Q: The target is a bacteriophage QLRG family DNA packaging protein from Clostridia, possibly a single domain of it.

Target sequence: MVSLNETKAFLRIDSSHEDALITSFITSAEDIVESVLRYPLSDFLLDGGTLPELVKTTVWYVVSQFYEFRENVDIRKLTETASLLLTSYRRKEW

Starting minibinder: SKKERKKMVKFLKRLLKEMRKWRKIVKKKSKKAAKKMKKIIKKFEKNVKKFKKGKLSEKEMIIITTNALKKIEKVDKEAAKELVHFFMRYLIA

Backbone model:
Amino acid sequence: MVSLNETKAFLRIDSSHEDALITSFITSAEDIVESVLRYPLSDFLLDGGTLPELVKTTVWYVVSQFYEFRENVDIRKLTETASLLLTSYRRKEW
Amino acid sequence: SKKERKKMVKFLKRLLKEMRKWRKIVKKKSKKAAKKMKKIIKKFEKNVKKFKKGKLSEKEMIIITTNALKKIEKVDKEAAKELVHFFMRYLIA
């Protein structure tokens, strides 16, 4: 759902030799953000079929952490940060 | 920490400046939208002052910031895109 090319643009990555790796980071980041929101990303699409900017950039934030830290990434901390950023999008449960 | 709060206050003042800049740009397209943005910015500035005084936690201030940006997105998508990107680059740095 989140574009490889837009992700690379935000992260300032110009080469293509890591595209498969970045794609796997995007998939993992989308999974984390969905777990934080507790609903599929498709549930948050705006009328034009685009994600809210905060949701999309939170996926990019998570990708940036995987890209920078690789095997040393702190999953618990990045998940906490994602949850904080997306507080207004999280639905309350009864 | 006092150092983290001071750094965040400095950033929030820069974000306020960017919000005011974008309100002027939005005003060229719609006076009604710019008026809505002005109200959002005024409330946000009040909360930045509370944060500077220590009346809000860092987590509370982040939530307030994301709420303001979400409201701006409902007013003007281009302004929201640029302001959200400005905010997220601070968090990544």
């Amino acid at each position: 759902m989140v574009s490889l090319n837009e992700t690379k643009a935000f992260l300032r990555i110009d080469s293509s030799h890591e595209d498969a790796l970045i794609t796997s980071f995007i998939t993992s980041a989308e999974d984390i953000v969905e777990s934080v929101l507790r609903y599929p990303l498709s549930d948050f699409l705006l009328d034009g079929g685009t994600l809210p900017e905060l949701v999309k950039t939170t996926v990019w934030y998570v990708v940036s952490q995987f890209y920078e830290f690789r095997e040393n990434v702190d999953i618990r901390k990045l998940t906490e940060t994602a949850s904080l950023l997306l507080t207004s999008y999280r639905r309350k449960e009864w | 920490s006092k150092k983290e709060r001071k750094k965040m206050v400095k950033f929030l003042k820069r974000l306020l400046k960017e919000m005011r800049k974008w309100r002027k740009i939005v005003k060229k397209k719609s006076k009604k939208a710019a008026k809505k943005m002005k109200k959002i910015i005024k409330k946000f500035e009040k909360n930045v002052k509370k944060f500077k005084k220590g009346k809000l936690s860092e987590k509370e201030m982040i939530i307030i910031t994301t709420n303001a940006l979400k409201k701006i997105e409902k007013v003007d998508k281009e302004a929201a895109k640029e302001l959200v990107h400005f905010f997220m680059r601070y968090l990544i740095a």

A: All structures and binding outcomes here come from computation, and none from measurement.

Q: Is any binding penalty predicted from K59E+I62P?

A: Yes, a large one. The binder's Lys59 and Ile62, in helix 3, both rest against the target's Leu84, and the variant has no reliable pose. Proline may disrupt the helix, though the charge reversal could also contribute.

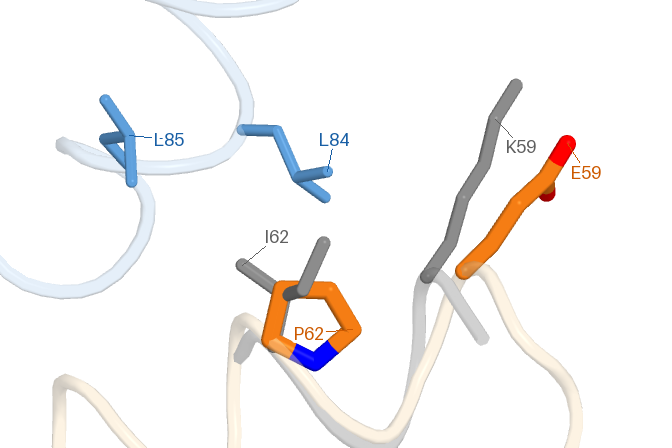
K59E+I62P laid onto the earlier pose near target Leu84 and Leu85, with old side chains gray, new ones orange and target residues blue. Dashes in these pictures mark polar contacts in a single prediction; the text counts only contacts that most of the models share.

Q: If K70G+K81R were made, would it be expected to lose grip on the target?

A: Yes, its predicted grip loosens. In helix 3, Lys70 hydrogen-bonds to the backbone of target Ser88 and lies against target Tyr89. Glycine gives up both and only grazes target Leu54. Arg81, in helix 4, keeps the lysine's contact with target Glu53, making the glycine the likelier culprit.

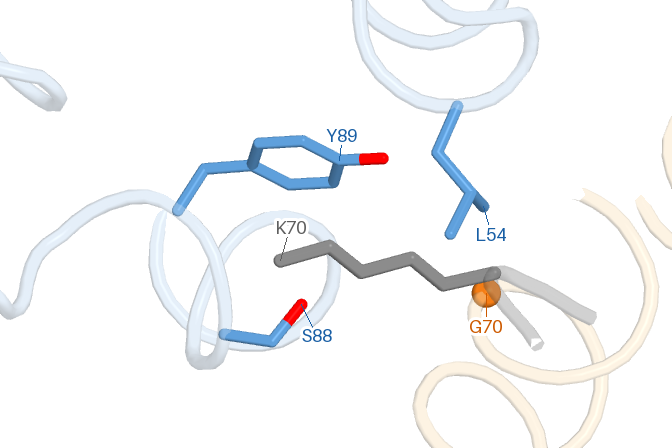
K70G beside target Leu54, Ser88 and Tyr89.

Q: In which direction does T66N+I92Y push predicted binding?

A: Steeply downward. In helix 3, Asn66 keeps the threonine's contacts with target Leu54 and Leu85 and adds a hydrogen bond to the latter's backbone. In helix 4, however, Tyr92 loses the isoleucine's hold on target Phe10 and Tyr61, and binder Leu91 leaves target Leu85. The lost nonpolar packing may outweigh the new bond.

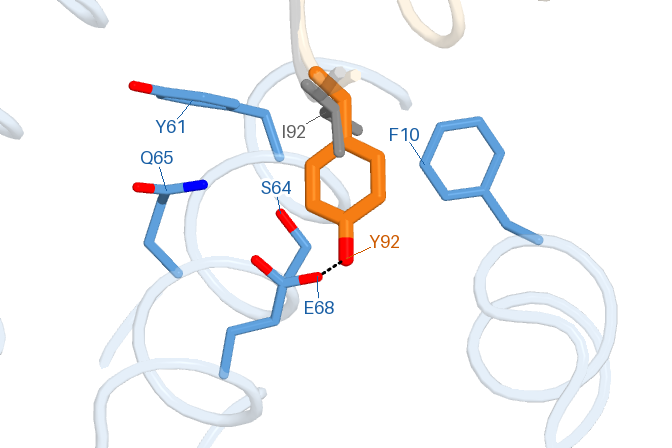
I92Y with target Phe10, Tyr61, Ser64 and Gln65.

Q: How should E73R+R89F rank against the best design so far?

A: Far below it in predicted binding, with no dependable pose. Glu73, in helix 3, had met target Pro52 and hydrogen-bonded to the backbone of target Glu53, while Arg89, in helix 4, lay against target Phe10. Both sat near like charges, on target Glu53 and Arg12, yet removing those pairings brings no benefit.

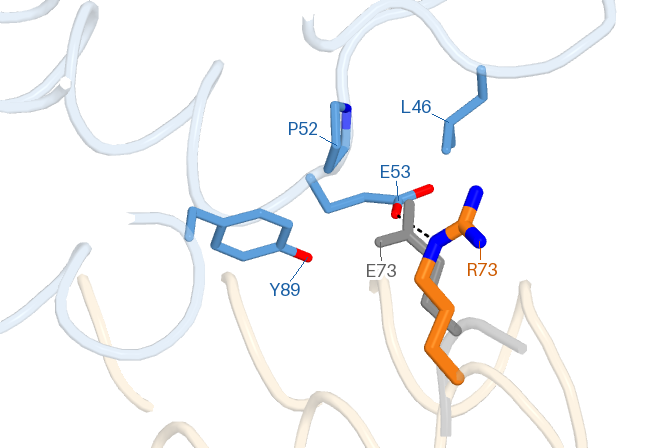
E73R near target Pro52, Glu53 and Tyr89.

Q: True or false: V84L+L91F would cost the binder some predicted binding.

A: False; it stays about level. In helix 4, Leu84 touches the target's Glu53, Leu54 and Thr57 as valine did, and Phe91 reaches beyond target Leu85 to Tyr61 and Thr81. Meanwhile binder His85 loses its hydrogen bond to target Glu53 and binder Met88 leaves target Tyr61, so gains and losses may cancel.

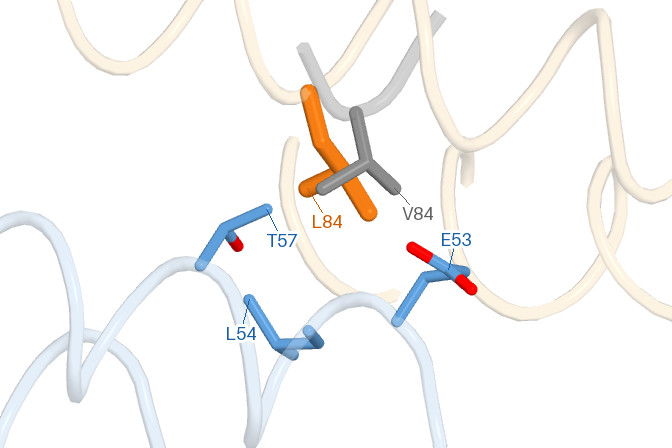
V84L against target Glu53, Leu54 and Thr57.

Q: Does T66V+K77Y carry a predicted penalty?

A: Yes, a heavy one. The binder's Val66 keeps the threonine's contacts with target Leu54 and Leu85. In helix 4, Tyr77 hydrogen-bonds to target Glu53, where lysine only skimmed target Leu46 and Thr50. These contacts don't explain the drop.

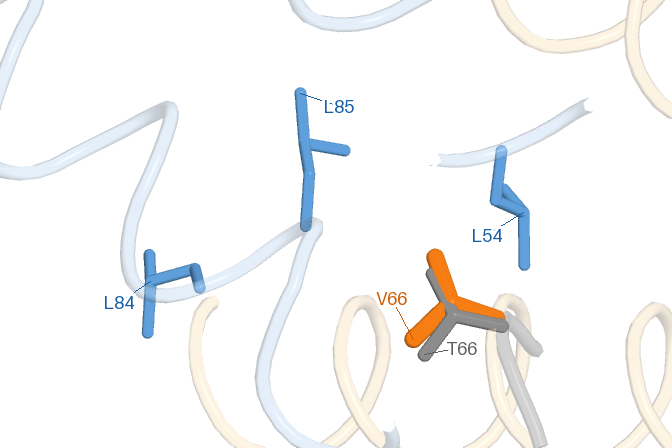
T66V among target Leu54, Leu84 and Leu85.

Q: Would I62E+K70I loosen the modelled grip?

A: Yes, greatly. The binder's Glu62 still touches target Leu84, but puts a charge against a greasy side chain. Its Ile70 keeps the contact with target Tyr89 but cannot make the lysine's hydrogen bond to the Ser88 backbone. Either could hurt.

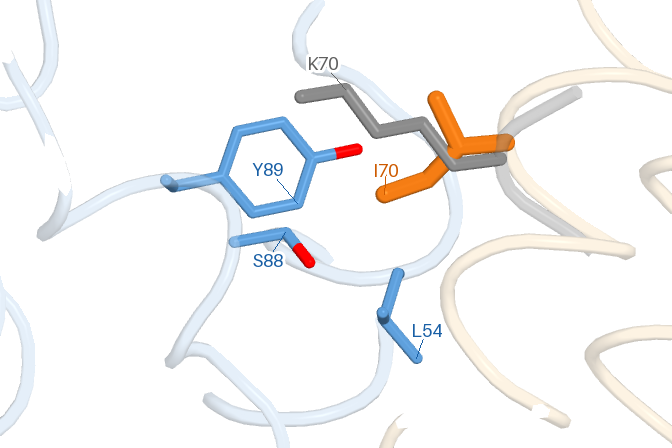
K70I beside target Leu54, Ser88 and Tyr89.

Q: Which way does I62L+F87I move predicted binding?

A: Sharply down. The binder's Leu62 still meets target Leu84, but in helix 4, Ile87 has no lasting contact where phenylalanine reached target Leu85. Binder Met88 also leaves target Tyr61. The shorter side chain at 87 may be unable to span the gap.

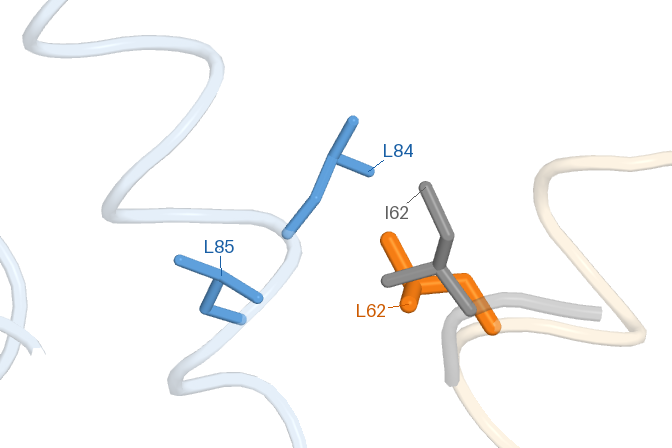
I62L next to target Leu84 and Leu85.

Q: Where does L69I+V84I rank against the best design so far?

A: Far lower in the predictions. In helix 3, Ile69 loses the leucine's faint touch on target Leu54. The binder's Ile84 keeps target Glu53 and Leu54 but loses Thr57, and its Glu73 no longer bonds to the target's Glu53 backbone. A new salt bridge from binder Lys59 to target Glu80 apparently cannot compensate.

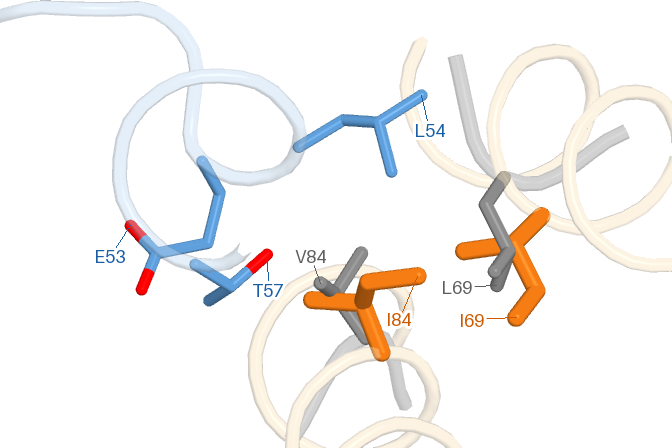
V84I+L69I with target Glu53, Leu54 and Thr57.

Q: True or false: E73A+I92L is predicted to give up some binding.

A: True, a great deal, and no trustworthy pose emerges. Alanine cannot make binder Glu73's hydrogen bond to the target backbone, and leucine reshapes the side chain that met target Phe10 and Tyr61. Their effects can't be separated.

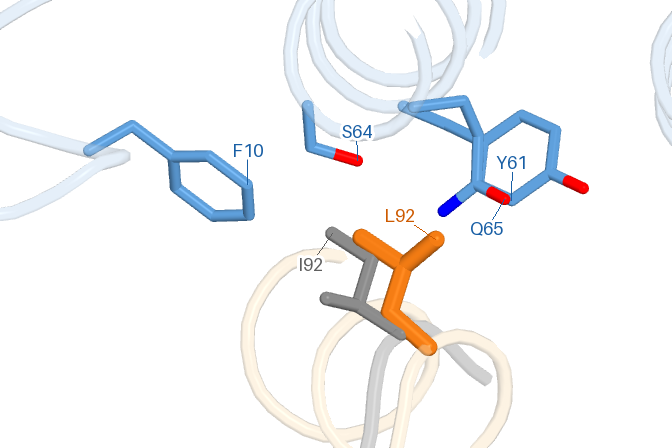
I92L laid onto the earlier pose, near target Phe10, Tyr61 and Ser64.

Q: Any predicted penalty from E73P+R89V?

A: Yes, a severe one, again without a reliable pose. Proline removes binder Glu73's hydrogen-bonding group and may distort helix 3, while valine is much shorter than the arginine that lay against target Phe10.

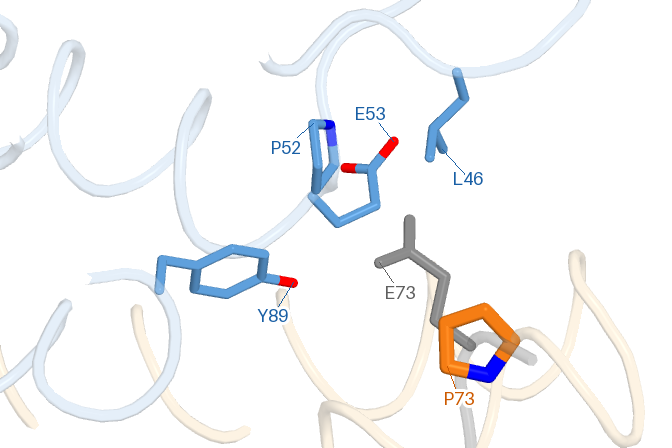
E73P near target Pro52, Glu53 and Tyr89.

Q: Would N67L+M88S be expected to lose grip?

A: Yes, by a wide margin. In helix 3, Leu67 settles against target Ser88, which asparagine only brushed. But in helix 4, Met88 had covered the target's Thr57, Tyr61 and Leu85, and serine merely skims Phe10 and Thr57. A small polar residue probably leaves this largely nonpolar patch unfilled.

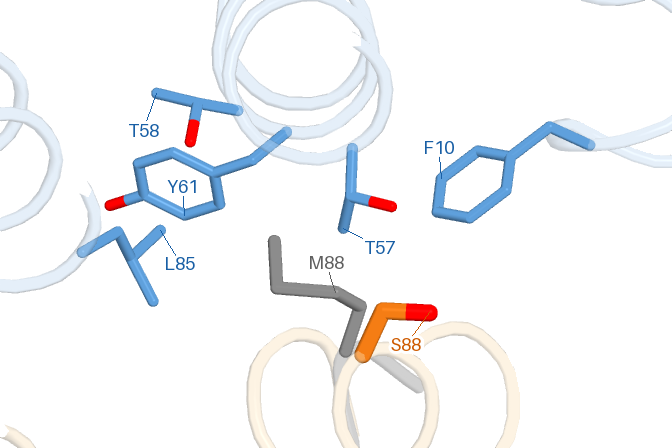
M88S facing target Phe10, Thr57, Tyr61 and Leu85.

Q: In which direction does E73M+H85R push predicted binding?

A: Far downward. In helix 4, Arg85 keeps the histidine's contacts with target Phe10 and Trp60 and forms salt bridges to Glu6 and Glu53, although it nears the positive Lys56. The binder's Met73 loses the hydrogen bond to the target's Glu53 backbone and only grazes its surroundings, which may be the greater effect.

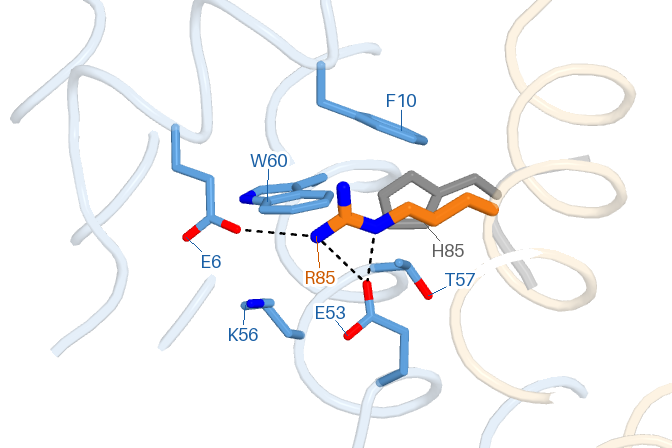
H85R among target Glu6, Phe10, Glu53, Lys56 and Trp60.

Q: How does I63N+K81Y rank against the best design so far?

A: Far below it, by prediction. In helix 3, Ile63 touches target Leu84 and Thr87, whereas asparagine keeps only Thr87. The binder's Tyr81 still meets target Glu53 but lacks the lysine's complementary charge. Either change could be responsible.

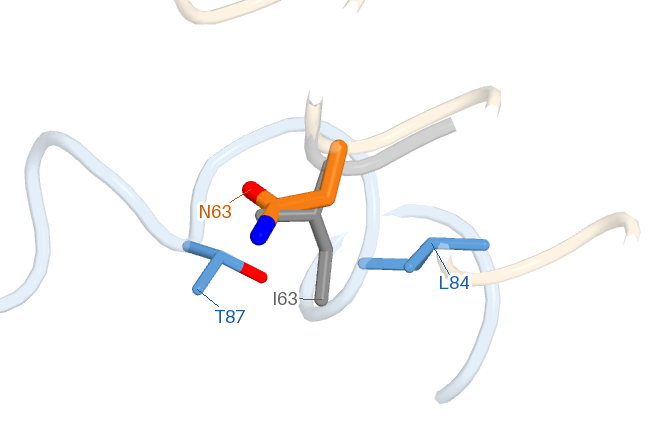
I63N beside target Leu84 and Thr87.

Q: True or false: V84T+H85R would cost some predicted binding.

A: False; it gains, and this becomes the best design so far. The binder's Thr84, similar in shape to valine, keeps target Glu53, Leu54 and Thr57. Its Arg85 again bridges to target Glu6 and Glu53 while lying against Phe10 and Trp60, though binder Met88 leaves target Tyr61. The salt bridges plausibly help, which would point to Met73 as the problem in E73M+H85R, but neither carried-forward swap is tried alone.

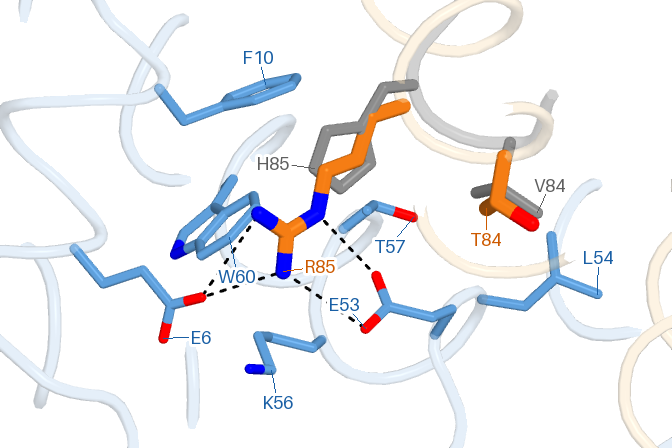
V84T+H85R with target Glu6, Phe10, Glu53, Leu54, Thr57 and Trp60.

Q: On that new background, is a penalty predicted from E73M+T84I?

A: Yes, a large one, with no dependable pose. Methionine again removes binder Glu73's hydrogen-bonding group, and isoleucine adds bulk where threonine met target Glu53, Leu54 and Thr57. Both residues have appeared in poorly ranked variants before, so the blame is uncertain.

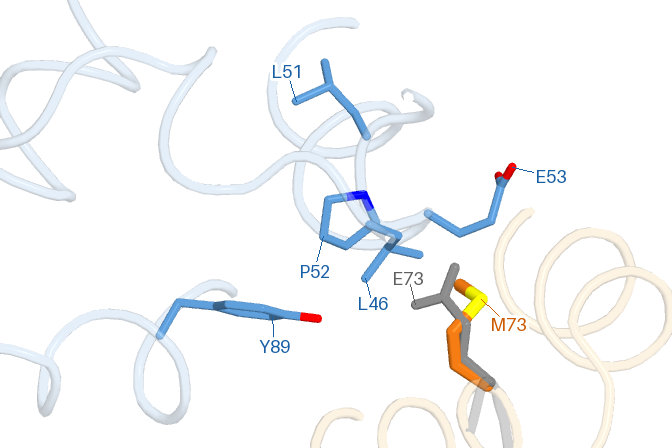
E73M laid onto the earlier pose, near target Pro52, Glu53 and Tyr89.

Q: If T66G+M88I were made, would its modelled grip loosen?

A: No, it tightens, and both swaps are carried forward. The binder's Gly66 only brushes target Leu54 and Leu85, but its Ile88 adds target Phe10 to the methionine's Thr57 and Leu85. Binder Ile62 now reaches target Leu85, and binder Leu91 reaches target Tyr61. Isoleucine may fit the patch better, or glycine may let the helices settle closer.

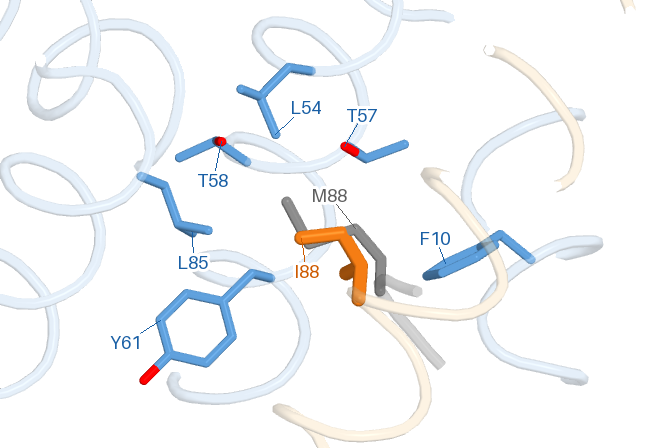
M88I facing target Phe10, Thr57, Tyr61 and Leu85.

Q: Which way does I62Q+F87L push predicted binding?

A: Downward. The binder's Gln62 keeps target Leu84 but loses Leu85, and its Leu87 hardly reaches that leucine. Binder Ile88 and Leu91 lose it too, and binder Arg85 drops its salt bridge to target Glu53. The nonpolar cluster around target Leu85 seems to come apart.

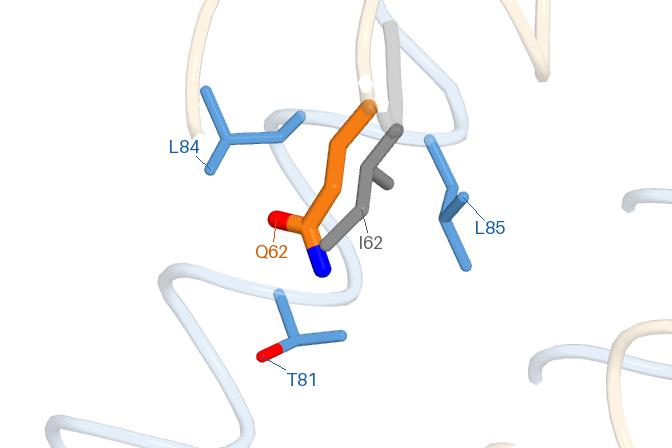
I62Q near target Thr81, Leu84 and Leu85.

Q: Which design comes out best overall?

A: The one carrying T66G+V84T+H85R+M88I. It is predicted to bind better than the start, with a confidently modelled interface.

Final sequence: SKKERKKMVKFLKRLLKEMRKWRKIVKKKSKKAAKKMKKIIKKFEKNVKKFKKGKLSEKEMIIITGNALKKIEKVDKEAAKELTRFFIRYLIA

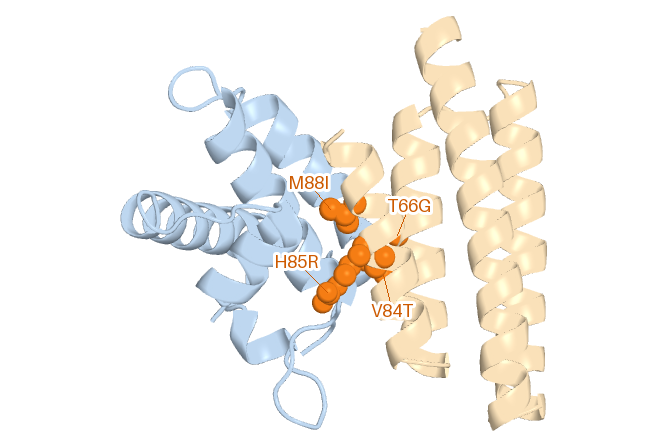
The whole final complex, with the target pale blue, the binder pale orange and the side chains that differ from the start as orange spheres.

Q: What does this target want from a binder?

A: The predictions favor a nonpolar face on helices 3 and 4. The binder's Ile62, Ile63, Phe87 and Leu91 cover the target's Leu84 and Leu85, and its Ile88 and Ile92 extend that cover toward target Phe10 and Tyr61. Phenylalanine also appears tolerated at binder position 91, while the best design has glycine at 66 and a compact threonine at 84.

Around that face they favor specific polar partners. The binder's Arg85 bridges target Glu6 and Glu53, and its Lys59 pairs with target Glu80. Its Lys70, Glu73 and Arg89 hydrogen-bond to the target backbone at Ser88, Glu53 and Phe10, respectively.

They disfavor replacing binder Glu73, despite its acidic neighbor on the target, since every variant that does so ranks far lower. They also argue against proline in helix 3, polar residues at binder positions 62, 63 and 88, smaller side chains at 87, and replacing Lys70 or Ile92. All swaps come in pairs, so each preference for a single position remains an inference.